Engineer: The target is the zinc ribbon domain-containing protein from the Bacillus cereus group, possibly just one domain of it: MQEDISLRLSSCMKCGNDDFSDIATHCKKCGTYLYNPCADSDNLCHHVNPPDAYYCELCGSETFLLLESAEQAQMDPADFVAMQLSGV

The starting minibinder is: SIPMLKSKIRFRVEVLKVLLATVEELAKAKGGKSKAALALIEEIKALIRHYEAVVADEGLSEKELERALKNARRDFRIAKRKYFRIKNQ

Structure prediction before any mutation:
Amino acid sequence: MQEDISLRLSSCMKCGNDDFSDIATHCKKCGTYLYNPCADSDNLCHHVNPPDAYYCELCGSETFLLLESAEQAQMDPADFVAMQLSGV
Amino acid sequence: SIPMLKSKIRFRVEVLKVLLATVEELAKAKGGKSKAALALIEEIKALIRHYEAVVADEGLSEKELERALKNARRDFRIAKRKYFRIKNQ
């Protein structure tokens, strides 16, 4: 089942490739999913979020966009935790 | 790749260390009397030891490291929820 293409990332969150066919759901360069799902570790939320969302609009869990951005860039761990805790 | 996955798991170890320090400050603010805060401190210490061992283990497959990374993300989220529950008491 195809997701709404308006929710598809304009570039691969992992490798930055932006050369996608109209039907693509995965990056042809690295295989990474081109949409931004909720990263709920219990696998109860599967919502595909807007391509700029760091937190799931339905359940508040992190999205894969957030996780890949933080982990790949090796964000300062203190900044990551401060961001995570700021939603109090 | 295995080195990339281990690098991501090392990041998760470092964020757990920061959260540990934060929970230690919360426990101090509660006068050392919050059993929930003290238990969370021990839980986070155990998680740090676990994921450090995962990073050091040369025998883990790529699939095993992917599972470990998924678990590390979940463990941090659960610890964060426990932190907020204690803080809001």

Analyst: The structures and binding effects, however plausible, are all predictions rather than measurements.

Engineer: Does R12W, in the binder's first helix, make the association less stable?

Analyst: No, it is predicted to become far more stable. R12 forms a salt bridge with target E71. Tryptophan hydrogen-bonds to that same glutamate and also lies against target L67, E71 and F80. The likely benefit is covering a hydrophobic patch while keeping a polar partner for E71. This mutant becomes the current lead.

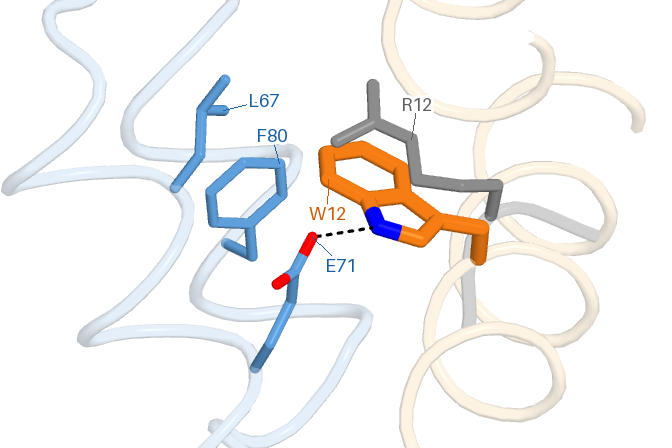
R12W beside target L67, E71 and F80, with the old side chain gray, the new one orange and target residues blue. These views use one predicted model apiece and draw its polar contacts as dashes; the discussion ignores those that don't recur across predictions.

Engineer: Do R73W, R77M and K80R, in helix 3, impair binding?

Analyst: Yes, predicted binding is badly impaired, with no reliable bound structure. In the lead, R73 pairs with target E68 and E71, R77 with D40 and D42, and K80 with E62. Removing two positive charges from this acidic surface is a plausible cause, but the three effects can't be separated.

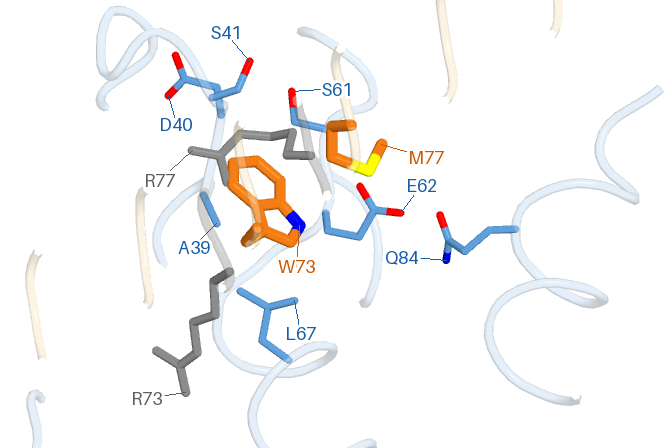
R73W and R77M near target D40, S41, E62 and L67.

Engineer: Is the mutant with K8R, V18T and A56K better, worse or a tie?

Analyst: Far worse, by prediction. R8 keeps the salt bridge to target E68 and adds one to E71, but the more polar T18 loses valine's contact with target P77. Position 56, in helix 2, has no steady target contact either way. Binder R74 and R77 also lose salt bridges, to D42 and D40 respectively, so no single mutation can be blamed.

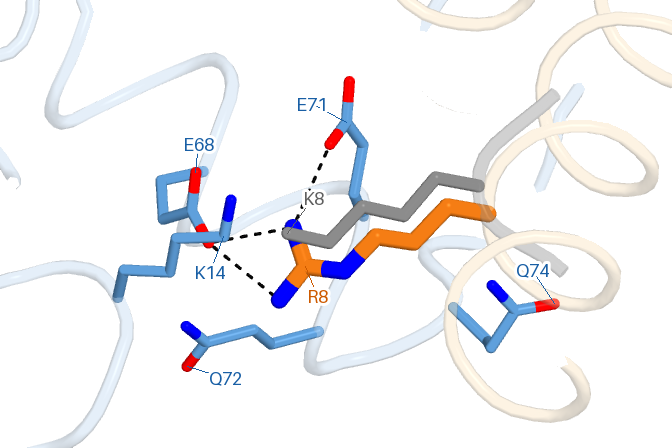
K8R near target E68, E71 and Q74.

Engineer: Do F11R and R81Q weaken or strengthen binding?

Analyst: They are expected to weaken it greatly, leaving the binder's placement uncertain. F11 nestles among target A70, E71, Q74, M75 and F80, where a charged side chain probably substitutes poorly for an aromatic ring. R81Q also removes a salt bridge to target D40, which may contribute.

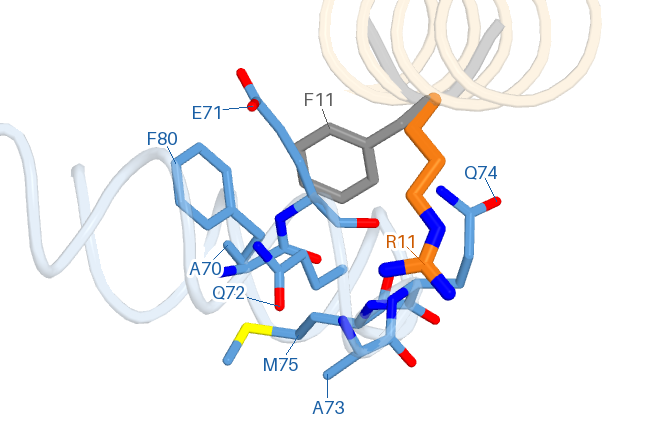
F11R laid onto the earlier design's pose, near target A70, E71, M75 and F80.

Engineer: Should I expect V18M with R77Y to leave binding intact or change it?

Analyst: Expect a large change for the worse, with no dependable docking. V18 fits against target P77, A78 and V81, where methionine may be too long. Tyrosine at 77 can't reproduce arginine's salt bridges to D40 and D42. Either could matter.

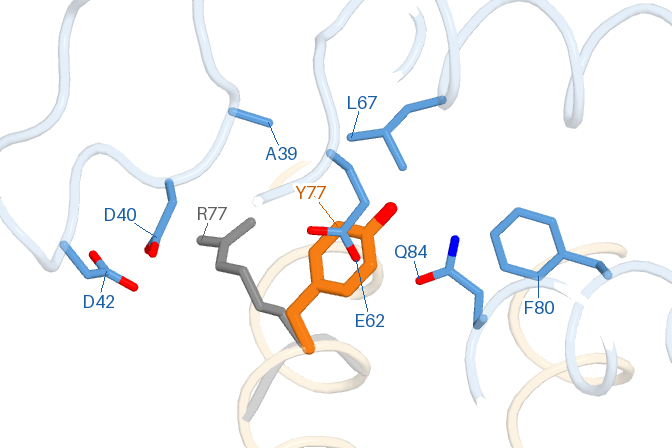
R77Y laid onto the earlier design's pose, near target D40, D42 and E62.

Engineer: Is F76M with R77Q and I78R better, worse or the same as the current lead?

Analyst: Better, in the prediction. M76 still touches target F80, though no longer Q84. Q77 gives up the aspartate salt bridges, instead hydrogen-bonding to E62 and the backbone of A39. Where I78 had no steady contact, R78 reaches D42 and the backbone of S41. Binder R81 also picks up S41 and D42, while R74 loses D42 and K80 loses its hydrogen bond to Q84.

Helix 3 seems to match the target's acidic loop better overall, though the credit belongs to the set. All three carry forward in the new lead.

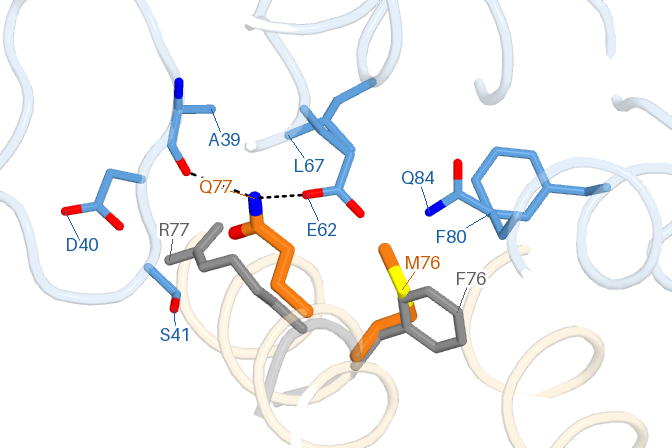
R77Q and F76M near target A39, S41, E62 and F80.

Engineer: Do L19E and Q77E make the association less stable?

Analyst: Yes, the modelled association is far less stable, with no convincing bound arrangement. Glutamate at 77 can't donate glutamine's hydrogen bonds and would put a negative charge beside target E62. L19 only grazes target V81, but a charge there might disturb the binder's own packing.

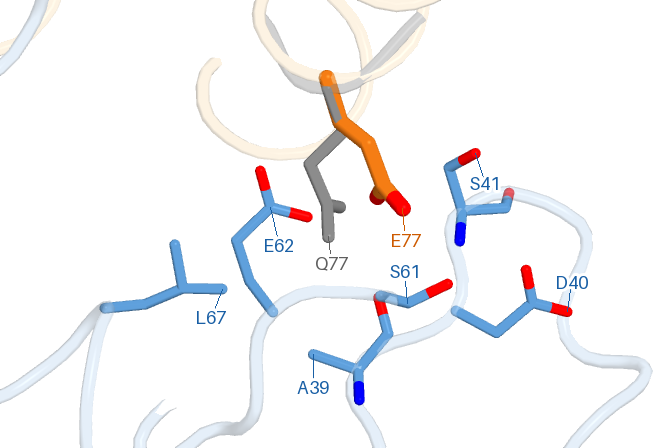
Q77E laid onto the earlier design's pose, near target A39, D40, S41 and E62.

Engineer: Do Q77V and K80M impair binding?

Analyst: Yes, severely in the prediction, and the complex can't be placed with confidence. Q77 hydrogen-bonds to target E62 and K80 forms a salt bridge with it. Two nonpolar replacements would strip that carboxylate of both partners, which may explain the loss.

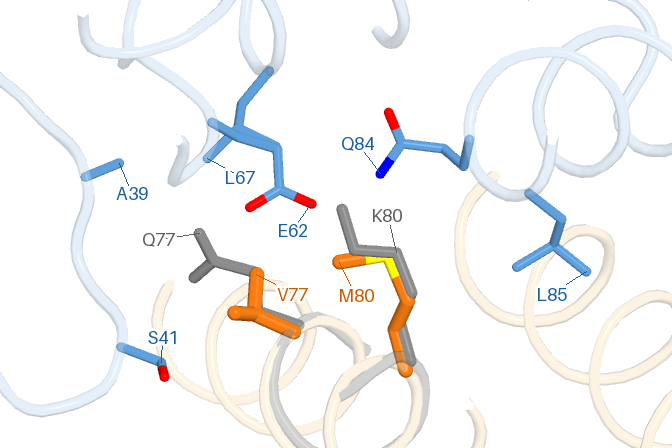
Q77V and K80M laid onto the earlier design's pose, near target A39, E62 and Q84.

Engineer: How would you tag R73M: better, worse or tie?

Analyst: Far worse as computed, with no trustworthy binding geometry. R73 rests on target L67 and forms salt bridges with E68 and E71. Methionine offers a long nonpolar chain but no charge. As this is the only mutation, it suggests that the charged tip matters and packing alone is insufficient.

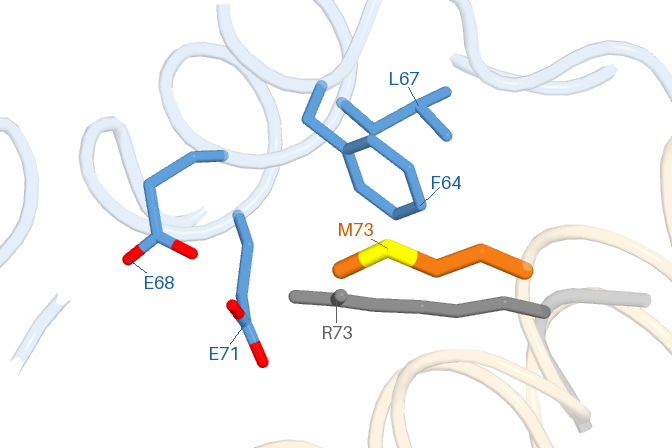
R73M near target L67, E68 and E71.

Engineer: Does Q77R weaken or strengthen binding?

Analyst: It weakens predicted binding greatly. Arginine keeps the hydrogen bond to the target's A39 backbone and reaches L67, but loses the one to E62. Although binder K80 regains its bond to Q84, R78 loses its salt bridge to D42, R74 leaves S41 and M76 leaves F80. Restoring the original residue seems to unsettle its present neighbors, even though the surface is acidic.

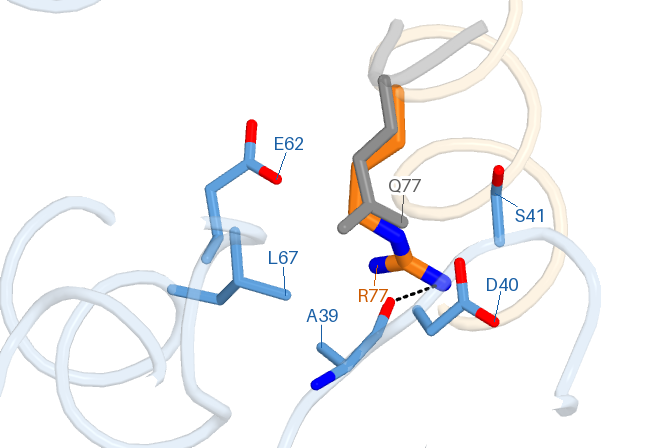
Q77R near target A39, S41, E62 and L67.

Engineer: Should I expect S7K to leave binding intact or change it?

Analyst: Expect it to stay about the same. In the lead, S7 on helix 1 only brushes target Q74. The longer lysine lies against Q74, but that contact apparently adds little. The lead keeps serine.

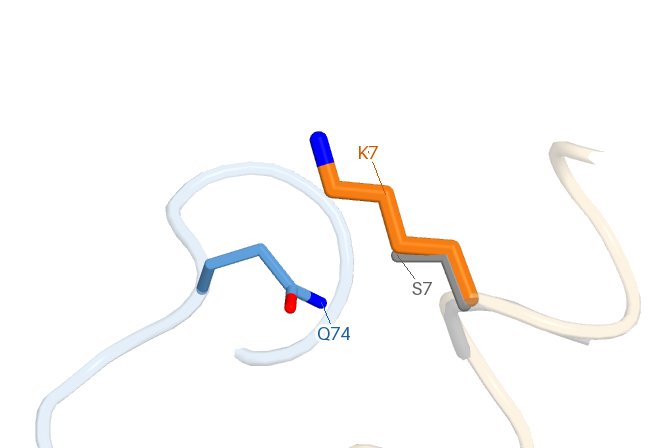
S7K beside target Q74.

Engineer: How does K8L with V18L compare with the current lead?

Analyst: It is predicted to be far worse, with no clear way of docking. K8L removes the salt bridge to target E68. Leucine at 18 stays hydrophobic but is bulkier than valine and may crowd P77, A78 and V81. Their separate costs are unknown.

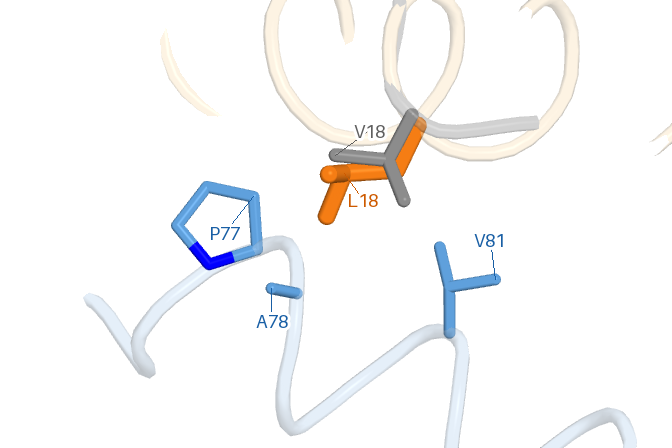
V18L laid onto the earlier design's pose, near target P77, A78 and V81.

Engineer: Do S7K and R81K together make the association less stable?

Analyst: No, it is computed to become more stable. K7 again lies against target Q74. K81 keeps arginine's hydrogen bond to S41 and salt bridge to D42, and adds a salt bridge to D40. Since S7K alone ties, the gain probably comes from R81K or from the combination. Both enter the new lead.

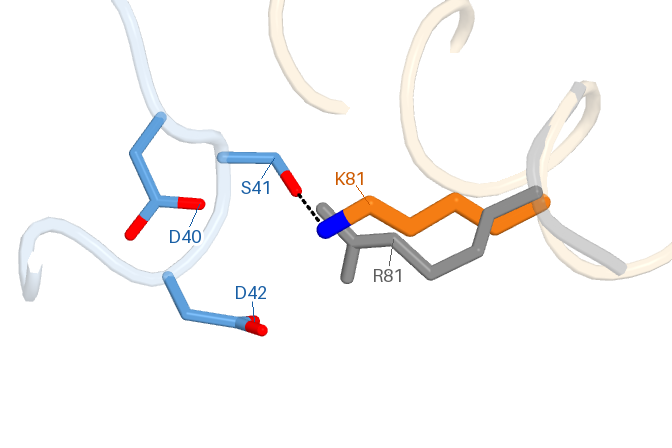
R81K near target D40, S41 and D42.

Engineer: Does Q77N impair binding?

Analyst: Yes, predicted binding is strongly impaired. Asparagine hydrogen-bonds to target S41 and E62, but loses the bond to the A39 backbone. It has the same amide on a chain one carbon shorter, so reach appears to matter. The A39 bond can't be the whole story, since Q77R keeps it and also fares poorly.

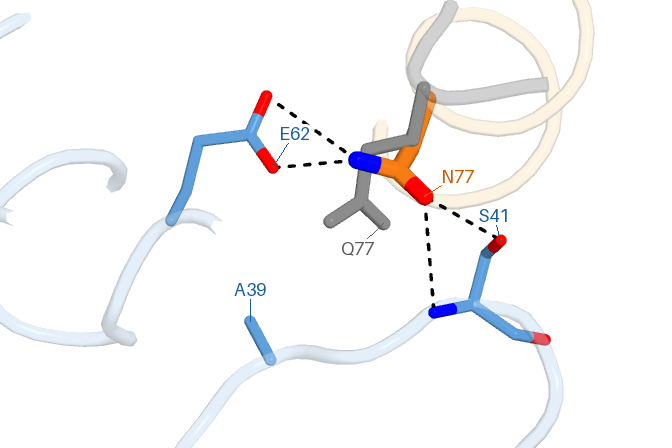
Q77N near target A39, S41 and E62.

Engineer: Is K81Q better, worse or a tie?

Analyst: A predicted tie. Glutamine keeps the hydrogen bond to target S41 and loses the salt bridges to D40 and D42, while binder K80 gains contact with L85. Those bridges thus look dispensable here, so the contacts don't fully explain the earlier gain with lysine. It also makes F11R the likelier problem in its pairing with R81Q, though the background differs. The lead keeps K81.

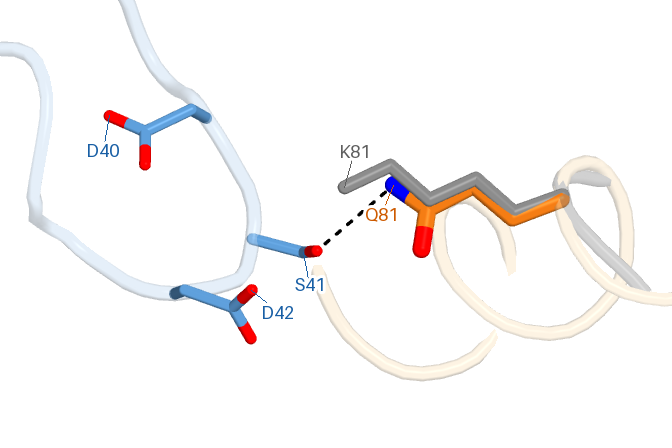
K81Q near target D40, S41 and D42.

Engineer: Do W12H, R73Y and R74S weaken or strengthen binding?

Analyst: They weaken it sharply in the model, which gives no credible complex. Histidine has less surface than tryptophan for covering target L67 and F80, tyrosine lacks R73's charge for E68 and E71, and serine may not reach S41 as R74 does. The result fits the earlier findings at 12 and 73 without isolating either.

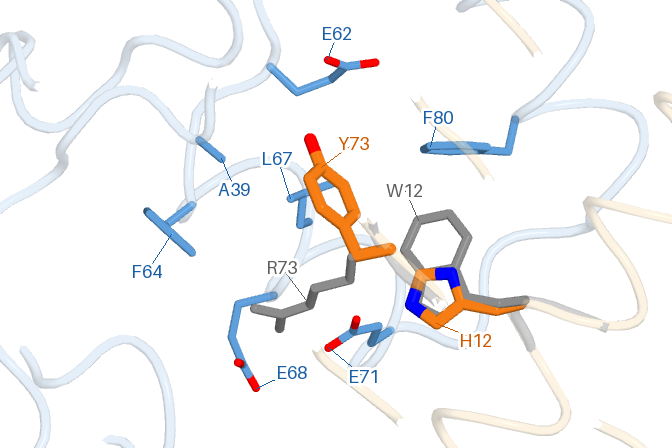
R73Y and W12H laid onto the earlier design's pose, near target L67, E68, E71 and F80.

Engineer: Should I expect A53S with Q77R to leave binding intact or change it?

Analyst: Expect a change for the worse. Position 53, in helix 2, has no steady target contact with either residue. R77 again reaches target L67 but gives up the E62 hydrogen bond, while binder R78 loses D42 and R74 loses S41. F84 gains contact with target V88. The resemblance to Q77R alone points to arginine as the likely cause.

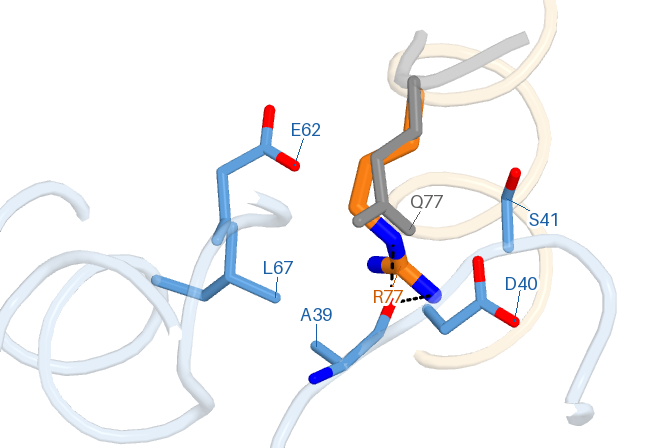
Q77R near target A39, S41, E62 and L67.

Engineer: Is R73N with F84N better, worse or the same as the current lead?

Analyst: Far worse by prediction, with the bound position left in doubt. Short, neutral asparagine can't replace R73's salt bridges to target E68 and E71, and at 84 it offers little to target L85, which phenylalanine rests against. Both losses could contribute.

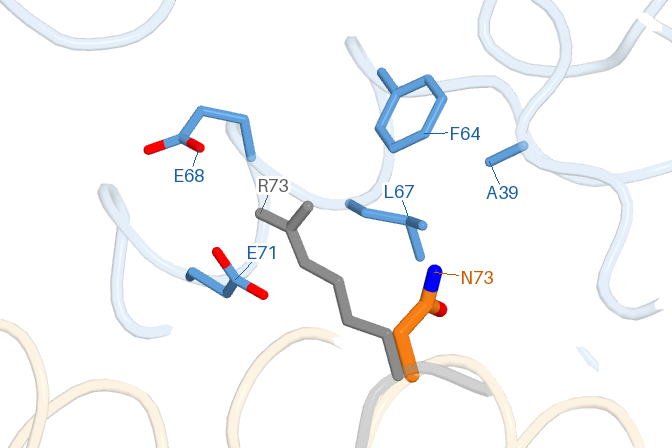
R73N laid onto the earlier design's pose, near target L67, E68 and E71.

Engineer: Which design is best overall?

Analyst: The one carrying S7K, R12W, F76M, R77Q, I78R and R81K. It has a confidently modelled interface and is predicted to bind far better than the start: SIPMLKKKIRFWVEVLKVLLATVEELAKAKGGKSKAALALIEEIKALIRHYEAVVADEGLSEKELERALKNARRDMQRAKKKYFRIKNQ

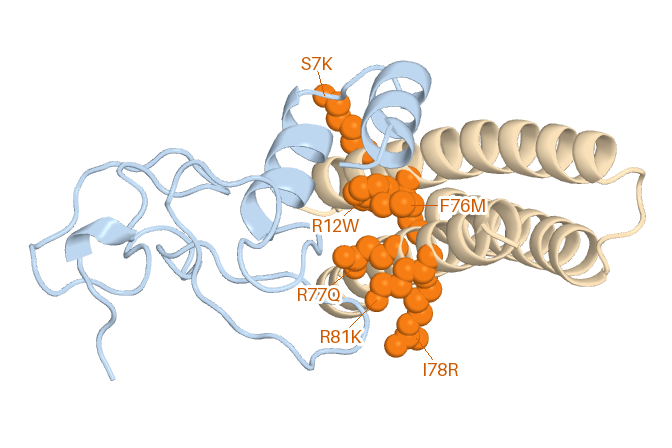
The final complex, with the target pale blue, the binder pale orange and side chains that differ from the start as orange spheres.

Engineer: What does this target want from a binder?

Analyst: The predictions favor a hydrophobic center flanked by well-placed polar and positive groups. On binder helix 1, that means tryptophan at 12 against target L67, E71 and F80, aromatic F11 beside it, and compact V15 and V18 around target P77. On helix 3, M76 meets F80, while Y83 and F84 cover L85.

For the acidic patches, they favor R73 facing target E68 and E71, and glutamine at 77 spanning E62 and the A39 backbone. K8, R78 and K80 supply charges for E68, D42 and E62, though none is tested alone. Position 7 accepts serine or lysine, and 81 accepts lysine or glutamine.

The clearest things to avoid are losing the charge at 73 and, with these neighbors, replacing Q77 with shorter asparagine or longer arginine. The combined mutants also caution against a charge at 11, larger or more polar residues at 18, and acidic or nonpolar side chains facing target E62.